# Designing a nanobody against an Anaerobacillus DUF1878 protein

A phenylalanine on one of the target's helices lies at the heart of this site, with hydrophobic side chains on one side and an aspartate and a glutamine close by. The target is a DUF1878 domain-containing protein from Anaerobacillus, and the binder is a nanobody. All structures and binding effects here are computed rather than measured.

Target sequence: METNEEKILKLEFYQELLLSVTNTAYPFYSLIINNKLSKKEVEEIFYLCKHLNNEYEKQKEEGFVTFFPLLTHFVGMLNYKLDPFQTLGALHDQGIYRDLTNELIKASKQT

Starting nanobody: DVQLQASGGGSVQAGGSLRLSCVASQNIFSLVSMGWYRQVPGSQRERVALIFKDLTFYAGSVEGRFTISRDNAKNSIYLQMNNLKPEDSAVYYCRAYLDRGYWGQGTQVTVSS

A model of the two together, with the target as the first chain:
């Protein structure tokens, strides 16, 4: 019978193997693992992104072409364990809210 | 590795001002971002201010009272804290990001009412 300690050690080994094969393809998931975010913390990040994406779509429909206030909101609300600008790049490269993150990256470069 | 040295903490009466300094061991032009964080015992660290290129960002609780700045010639960032309140009391840390996050040692800020 496998003990809980043995299960934990096995899961940690699987985590190491998965990181080695996914690091460049899944840069946001790599940030989560490397910075030891909990499931709840990750859910809060996705909630933040969903909220900002809803605002982005509304503003885009209203004719907005720049989105600096959304960038300010993202930086202010993002979990402290993650660097906001590294995270924007990782989300974009992994295709998570790609249009939103692309516009926030553009906003970070124009000023 | 980036080494960071924070200083400038101390005790001050409510309404007072302090200026924190953080000196980096390397040219801060090569860094992605730098910032100030604070922590009260029993709580998680809070991002207080961040500088990225020419952009500055602040927590809502300090907006209008705190100013982050940098001096590239001195490899330093600063946090000017004005109109301090008792709730600003915390250990303040500077952080730099390059390939990962690097933390300085904390400097205590104590604001008495």
């Amino acid at each position: 019978m496998e003990t809980n300690e043995e299960k934990i050690l096995k899961l940690e080994f699987y985590q190491e193997l998965l990181l080695s094969v996914t690091n460049t393809a899944y840069p946001f998931y790599s940030l989560i693992i490397n910075n030891k975010l909990s499931k709840k913390e990750v859910e809060e990040i996705f909630y933040l992104c969903k909220h900002l994406n809803n605002e982005y779509e509304k503003q885009k429909e209203e004719g907005f072409v720049t989105f600096f206030p959304l960038l300010t909101h993202f930086v202010g609300m993002l979990n402290y364990k993650l660097d906001p600008f590294q995270t924007l790049g990782a989300l974009h490269d992994q295709g998570i809210y790609r249009d939103l993150t692309n516009e926030l990256i553009k906003a970070s470069k124009q000023t | 590795d980036v080494q960071l040295q924070a200083s400038g903490g101390g005790s001050v009466q409510a309404g007072g001002s302090l200026r924190l300094s953080c000196v980096a061991s390397q040219n801060i032009f090569s860094l992605v971002s730098m910032g100030w964080y604070r922590q009260v015992p029993g709580s998680q660290r809070e991002r207080v201010a961040l500088i990225f290129k020419d952009l500055t960002f602040y927590a809502g609780s300090v907006e209008g009272r705190f100013t982050i700045s940098r001096d590239n010639a001195k490899n330093s960032i600063y946090l000017q804290m004005n109109n301090l309140k008792p709730e600003d009391s915390a250990v303040y840390y500077c952080r730099a990001y390059l390939d990962r996050g690097y933390w300085g040692q904390g400097t205590q800020v104590t604001v008495s009412s």

That phenylalanine is target F85, and the binder meets it with L50, F52 and F57 from CDR2. Binder S33 and Y97 hydrogen-bond to target D83 and Q86, respectively, while framework R47 bonds to the target's backbone. Each step mutates the working design, meaning the best binder so far, and is judged against it.

## 1. F52→M, F57→W and Y97→F

After these aromatic residues are replaced, does the nanobody bind more or less avidly?

Result: Less avidly, the prediction says. Binder F52 and F57 originally share target F85, and Y97 in CDR3 bonds to target Q86. Phenylalanine lacks tyrosine's hydroxyl, and the other mutations reshape the hydrophobic face. The variant cannot be placed reliably, so any of them could be responsible.

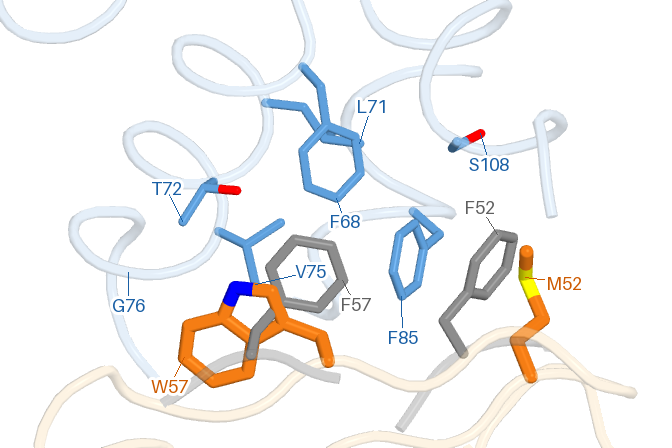
Binder F57→W and F52→M near target F68, V75 and F85, with old side chains gray, new ones orange and target residues blue. Only one of the repeated predictions is pictured each time, with dashes for its possible hydrogen bonds; a bond that most other predictions lack is treated as absent in the text.

## 2. S33→R, D54→K and Y97→Q

How does this trio change affinity for the target?

Result: Predicted affinity drops sharply. Binder S33 in CDR1 and Y97 supply hydrogen bonds, whereas D54 only grazes target T111. Arginine might seem a natural partner for target D83, but could be too long for serine's place. No dependable pose emerges to test that idea.

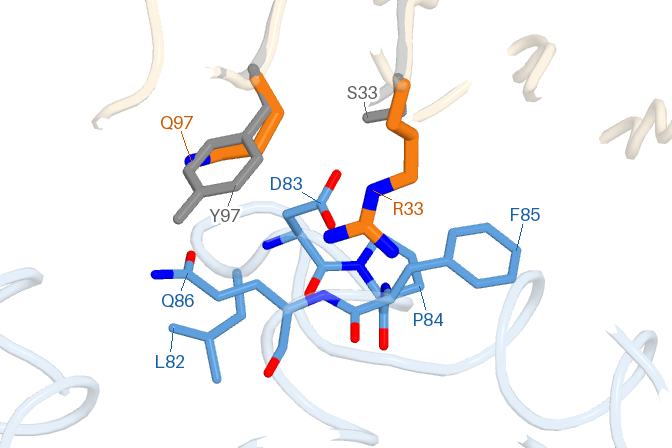
S33→R and Y97→Q, overlaid on the earlier pose, near target D83 and Q86.

## 3. S30→T

Should S30→T go into the affinity-maturation round?

Result: Optional; predicted binding is about the same. Neither serine nor threonine keeps a lasting target contact at this CDR1 position, so the extra methyl group probably has nothing to meet. S30 stays.

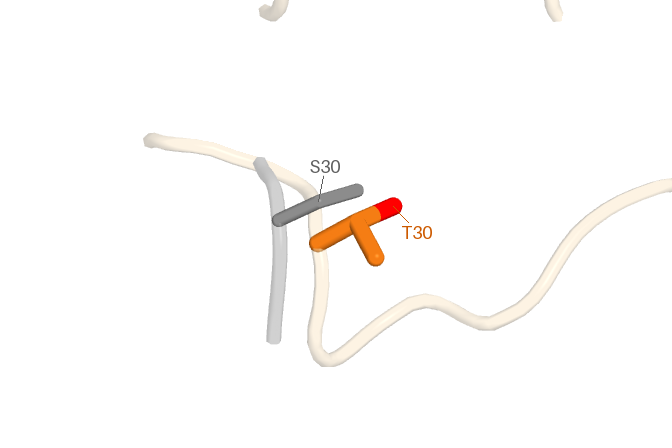
S30→T, with no target residue near enough to draw.

## 4. L55→Q

What happens to binding if we go with L55→Q in CDR2?

Result: It is predicted to weaken. Leucine rests against target F68, S108 and T111. Glutamine's contacts are uncertain, but its polar amide is plausibly a poorer neighbour for the F68 ring.

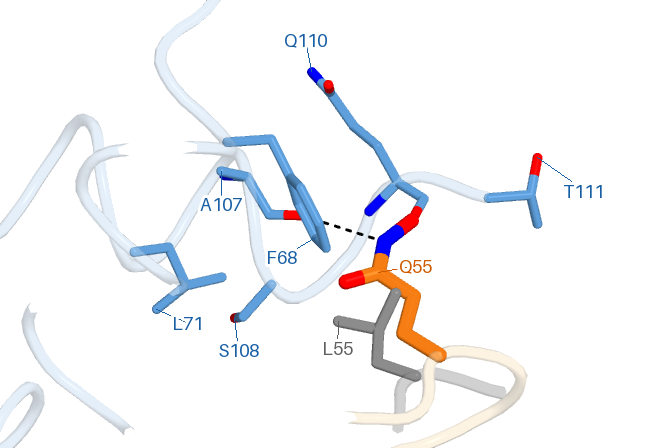
L55→Q beside target F68, S108 and T111.

## 5. K53→R, F57→R and Y97→R

With these three arginines, is the target held more or less avidly?

Result: Far less avidly, by prediction. Binder K53 is peripheral, but F57 nestles among target F68, L71, T72, V75 and F85, and Y97 lies against D83 and Q86. Trading both rings for charges probably spoils that packing, though the new arrangement is unresolved.

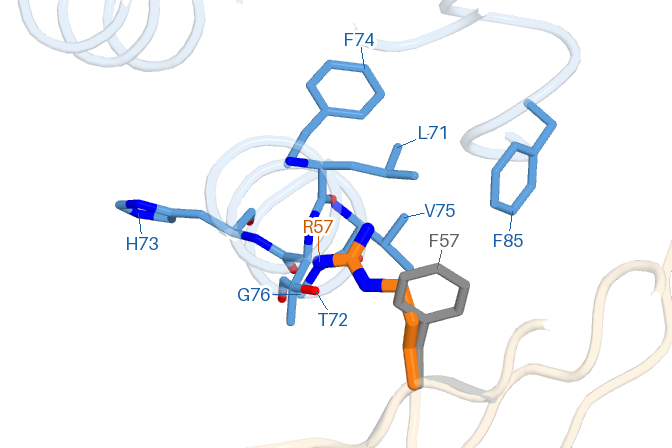
F57→R, overlaid on the earlier pose, near target L71, V75 and F85.

## 6. F57→I

How does F57→I change affinity?

Result: It lowers computed affinity greatly, leaving no trustworthy pose. Isoleucine is hydrophobic, but shorter than phenylalanine and branched near the backbone. The target patch between F68 and F85 seems to need the ring's reach and flat shape as well as its greasiness.

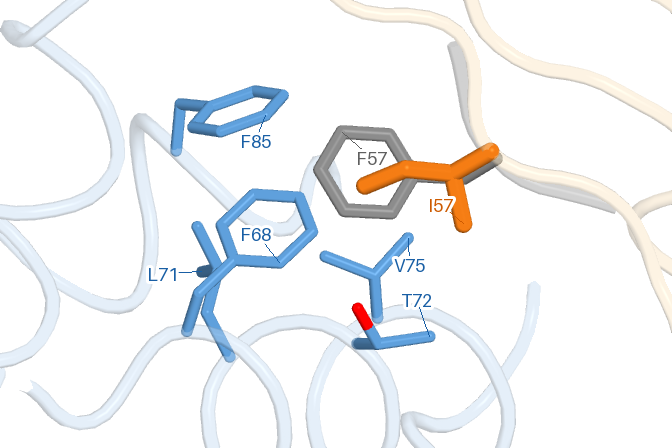
F57→I among target F68, L71, T72, V75 and F85.

## 7. L50→A, K53→T and Y97→W

Do these mutations belong in the affinity-maturation round?

Result: No; they are predicted to undermine binding severely. Alanine would give up most of binder L50's contact with target P84 and F85, and tryptophan may crowd target D83 and Q86. Binder K53 has little contact to lose. These effects cannot be separated here.

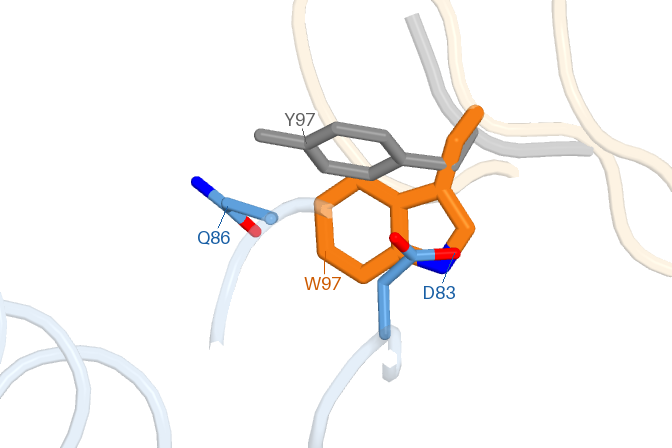
Y97→W, overlaid on the earlier pose, beside target D83 and Q86.

## 8. L50→M, F57→R and Y97→S

What happens to binding with this combination?

Result: Modelled binding gets much weaker. The original side chains cover target P84, F85 and their neighbours. Their replacements cannot be located with confidence, but a more flexible chain, a charge in the hydrophobic patch and a short serine could each loosen the fit.

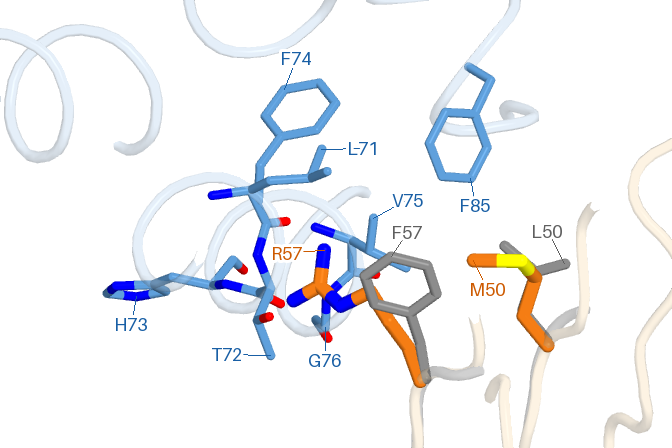
F57→R and L50→M, overlaid on the earlier pose, near target V75 and F85.

## 9. K53→R

After K53→R alone, does the nanobody bind more or less avidly?

Result: Apparently neither; predicted binding looks unchanged. Both side chains merely brush target S108 and K109. Elsewhere, binder R95 gains a hydrogen bond to the backbone of target K81, and binder W103 meets target Y80, without evident benefit. The working design keeps K53.

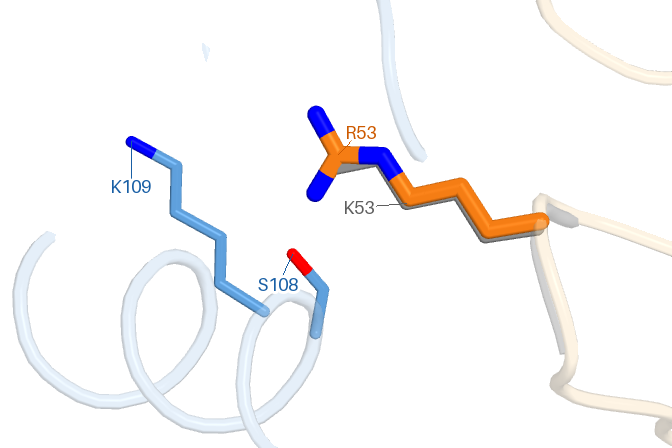
K53→R near target S108 and K109.

## 10. L50→F, F57→L and Y97→W

How do these hydrophobic replacements affect affinity?

Result: Expected affinity falls steeply, and no convincing pose remains. The mutations add bulk beside target P84 and Q86 while shrinking the side chain that spans target F68 to F85. Shape seems to matter even when the surface stays hydrophobic.

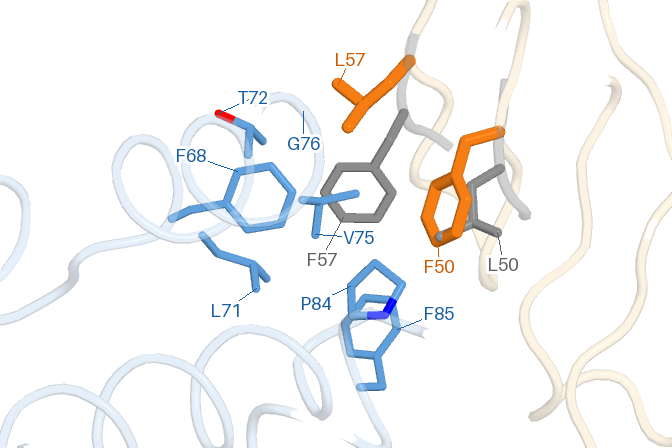
F57→L and L50→F near target F68, P84 and F85.

## 11. L50→I, F52→V and R95→K

Should this set go into affinity maturation?

Result: No; computed binding suffers badly. Binder L50 and F52 both lean on target F85, while R95 in CDR3 skims target K81 through D83. Beta-branched replacements may fit F85 poorly, but the pose is uncertain and lysine could contribute too.

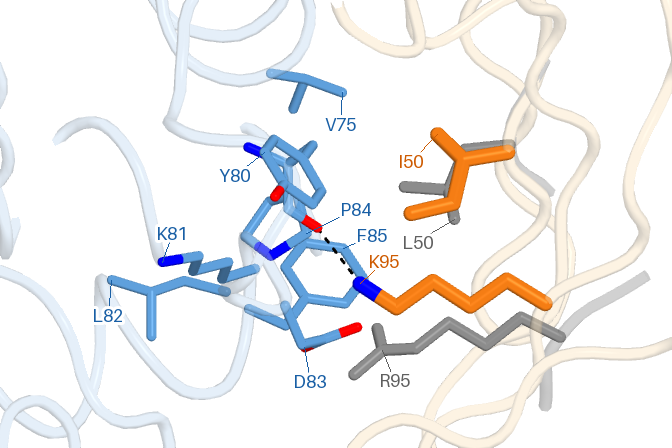
L50→I and R95→K near target K81, D83, P84 and F85.

## 12. F57→R

What happens if we take F57→R by itself?

Result: Predicted binding gets weaker. Arginine finds no assured placement, and the largely nonpolar patch around target L71 and V75 probably offers its charge little compensation. The larger losses in steps 5 and 8 suggest that the accompanying mutations add harm.

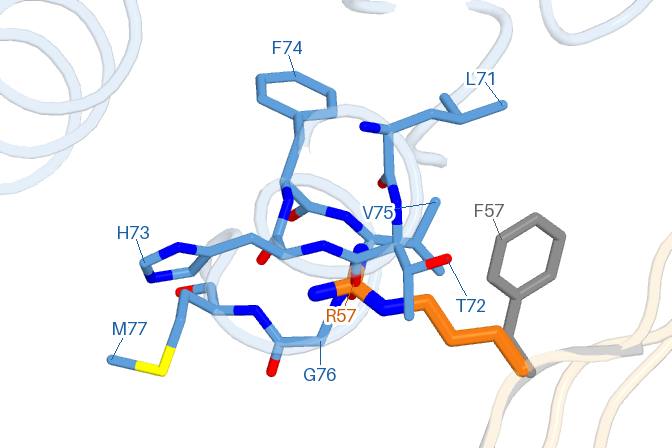
F57→R, overlaid on the earlier pose, near target L71, T72 and V75.

## 13. F52→W

After F52→W, is binding more or less avid?

Result: Much less avid, as modelled. Phenylalanine fits against target F85 and S108. Tryptophan's double ring may be too large for that space, although there is no reliable structure to show a clash.

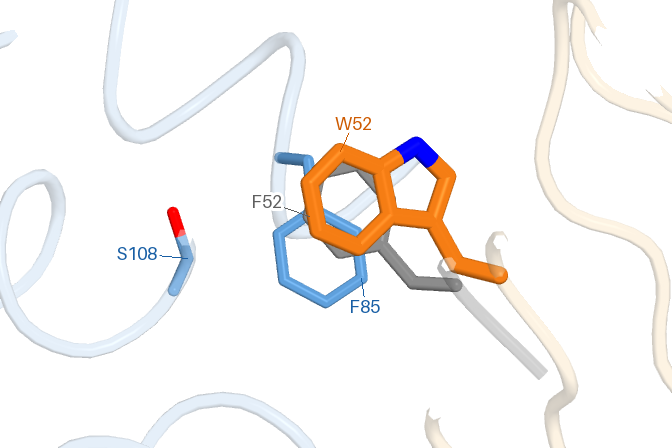
F52→W beside target F85 and S108.

## 14. F52→M

How does F52→M alone change affinity?

Result: It is predicted to lower it greatly. A flexible chain presumably cannot replace a flat ring against target F85. Step 1 includes this mutation yet loses less, a difference that the two uncertain poses cannot explain.

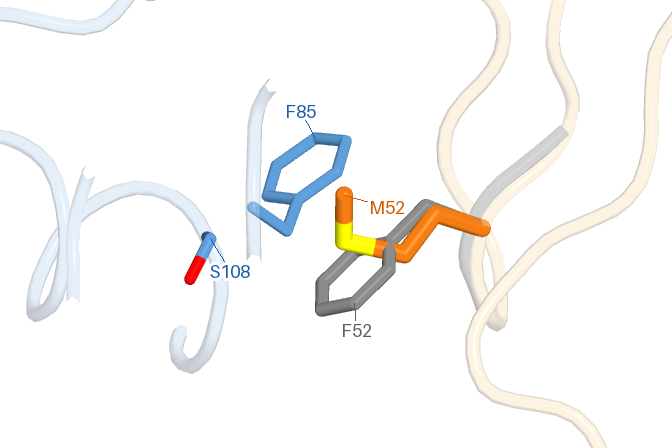
F52→M, overlaid on the earlier pose, beside target F85 and S108.

## 15. F52→I

Is F52→I one for the affinity-maturation round?

Result: No; it is expected to weaken binding severely. Isoleucine's contacts are unresolved, but it may not bridge target F85 and S108 as the ring does. The working design is still the starting nanobody.

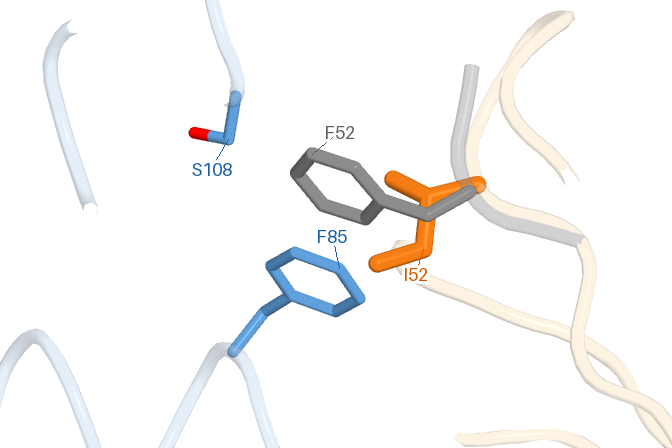
F52→I, overlaid on the earlier pose, beside target F85 and S108.

## 16. F52→Y, Y97→V and L98→D

What happens to binding if we make these three mutations?

Result: It improves greatly in the prediction, and all three enter the working design. Binder Y52 keeps a six-membered ring against target F85 and S108. In CDR3, V97 still touches target D83 but gives up the hydrogen bond to Q86, which D98 now brushes; L98 had no lasting contact.

Elsewhere, binder R95 gains hydrogen bonds to target N35 and the K81 backbone, and binder W103 settles against target Y80. CDR3 may sit more comfortably, but no single mutation can take the credit. The K81 and Y80 contacts also appear in step 9 without a gain.

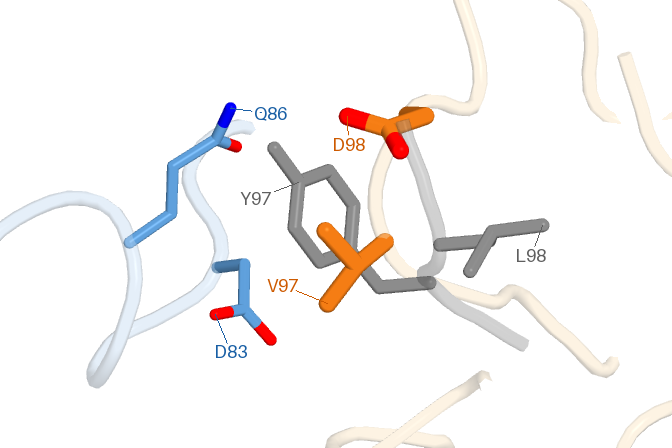
Y97→V and L98→D near target D83 and Q86.

## 17. V32→I

After V32→I in CDR1, does the nanobody bind more or less avidly?

Result: More avidly, the computation suggests, so I32 joins the working design. Valine makes no consistent contact, whereas isoleucine just reaches target D83 and F85. The backbone of binder D99 gains a hydrogen bond to target Q86, while binder R95 loses its bond to target N35. The extra carbon may fill a small gap or nudge the neighbouring loop.

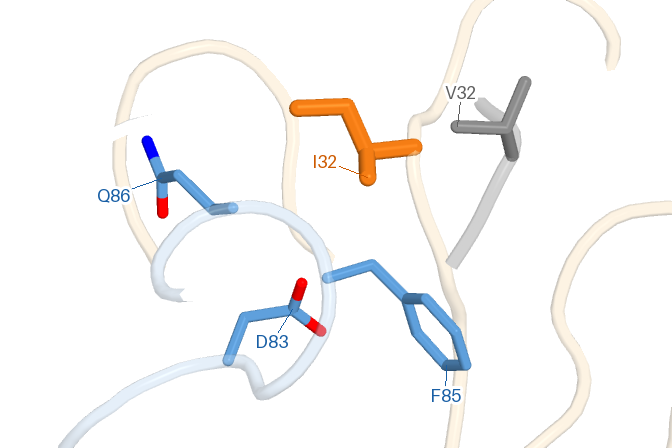
V32→I near target D83, F85 and Q86.

## 18. D54→W, F57→H and R95→L

How does this set change affinity for the target?

Result: Predicted affinity falls a long way, with no credible pose. Histidine is smaller and more polar than the phenylalanine covering target L71 and V75. Leucine cannot reproduce arginine's hydrogen bond to the backbone of target K81, and tryptophan adds bulk near target T111. Any of these may contribute.

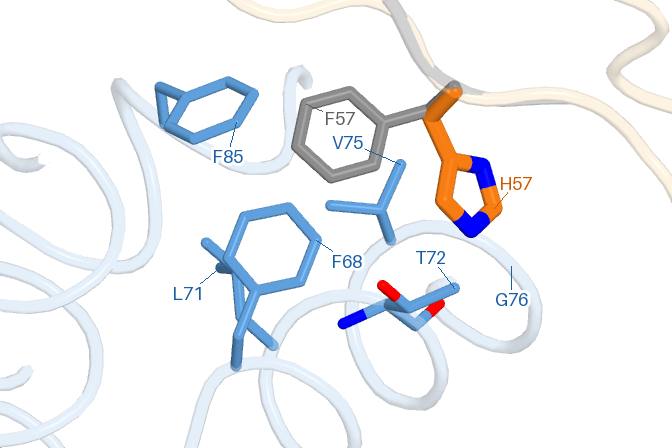
F57→H, overlaid on the earlier pose, near target F68, V75 and F85.

## 19. S33→Q

Should S33→Q go into the affinity-maturation round?

Result: No; it is predicted to undermine binding, so S33 stays. Like serine, glutamine hydrogen-bonds to target D83, and it adds a bond to the F85 backbone. Binder R95 gains a salt bridge with target D83 but releases the K81 backbone, and binder W103 leaves target Y80. The longer side chain may win local contacts at the expense of the wider fit.

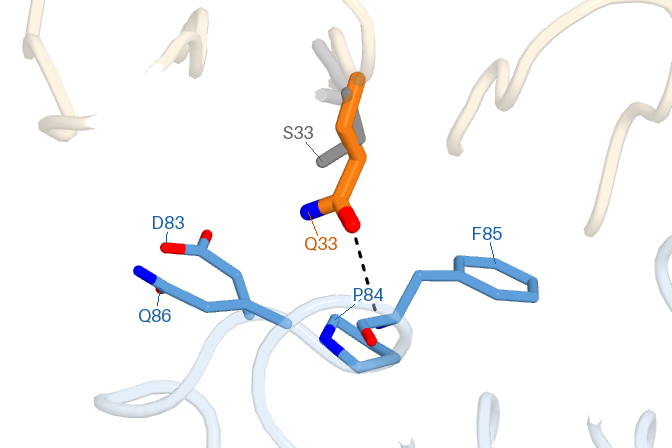
S33→Q near target D83, P84, F85 and Q86.

## What this target wants from a binder

The best design carries V32→I, F52→Y, Y97→V and L98→D. It is predicted to bind far better than the start, with moderate confidence in its modelled interface.

Final nanobody: DVQLQASGGGSVQAGGSLRLSCVASQNIFSLISMGWYRQVPGSQRERVALIYKDLTFYAGSVEGRFTISRDNAKNSIYLQMNNLKPEDSAVYYCRAVDDRGYWGQGTQVTVSS

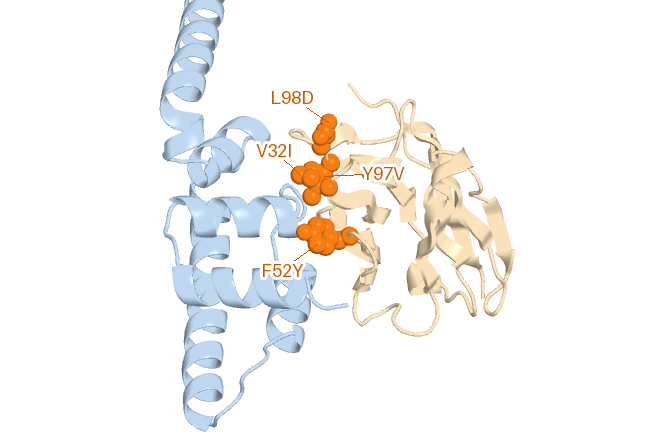
The final complex, with the target pale blue, the binder pale orange and side chains that differ from the start as orange spheres.

The predictions favor a closely fitted hydrophobic CDR2 around target F85 and F68. That means phenylalanine at binder position 57, a six-membered aromatic ring at 52 and leucine at 55. Binder L50 covers target P84 and F85, though it is never mutated alone.

Beside target D83, they favor a small hydrogen-bonding serine at binder position 33 and isoleucine at 32. Binder V97 and D98 are supported only as a package with Y52. Binder R47 and R95 bond to the target's backbone, the D99 backbone bonds to target Q86, and framework Y37, Q44, R45 and W103 gather around target Y80.

The predictions argue against arginine or isoleucine at binder position 57, tryptophan, methionine or isoleucine at 52, and glutamine at 33 or 55. Conservative mutations at peripheral positions 30 and 53 make little difference. Overall, they favor preserving the shape of the aromatic core while adjusting its edges, where an added hydrogen bond does not by itself ensure better predicted binding.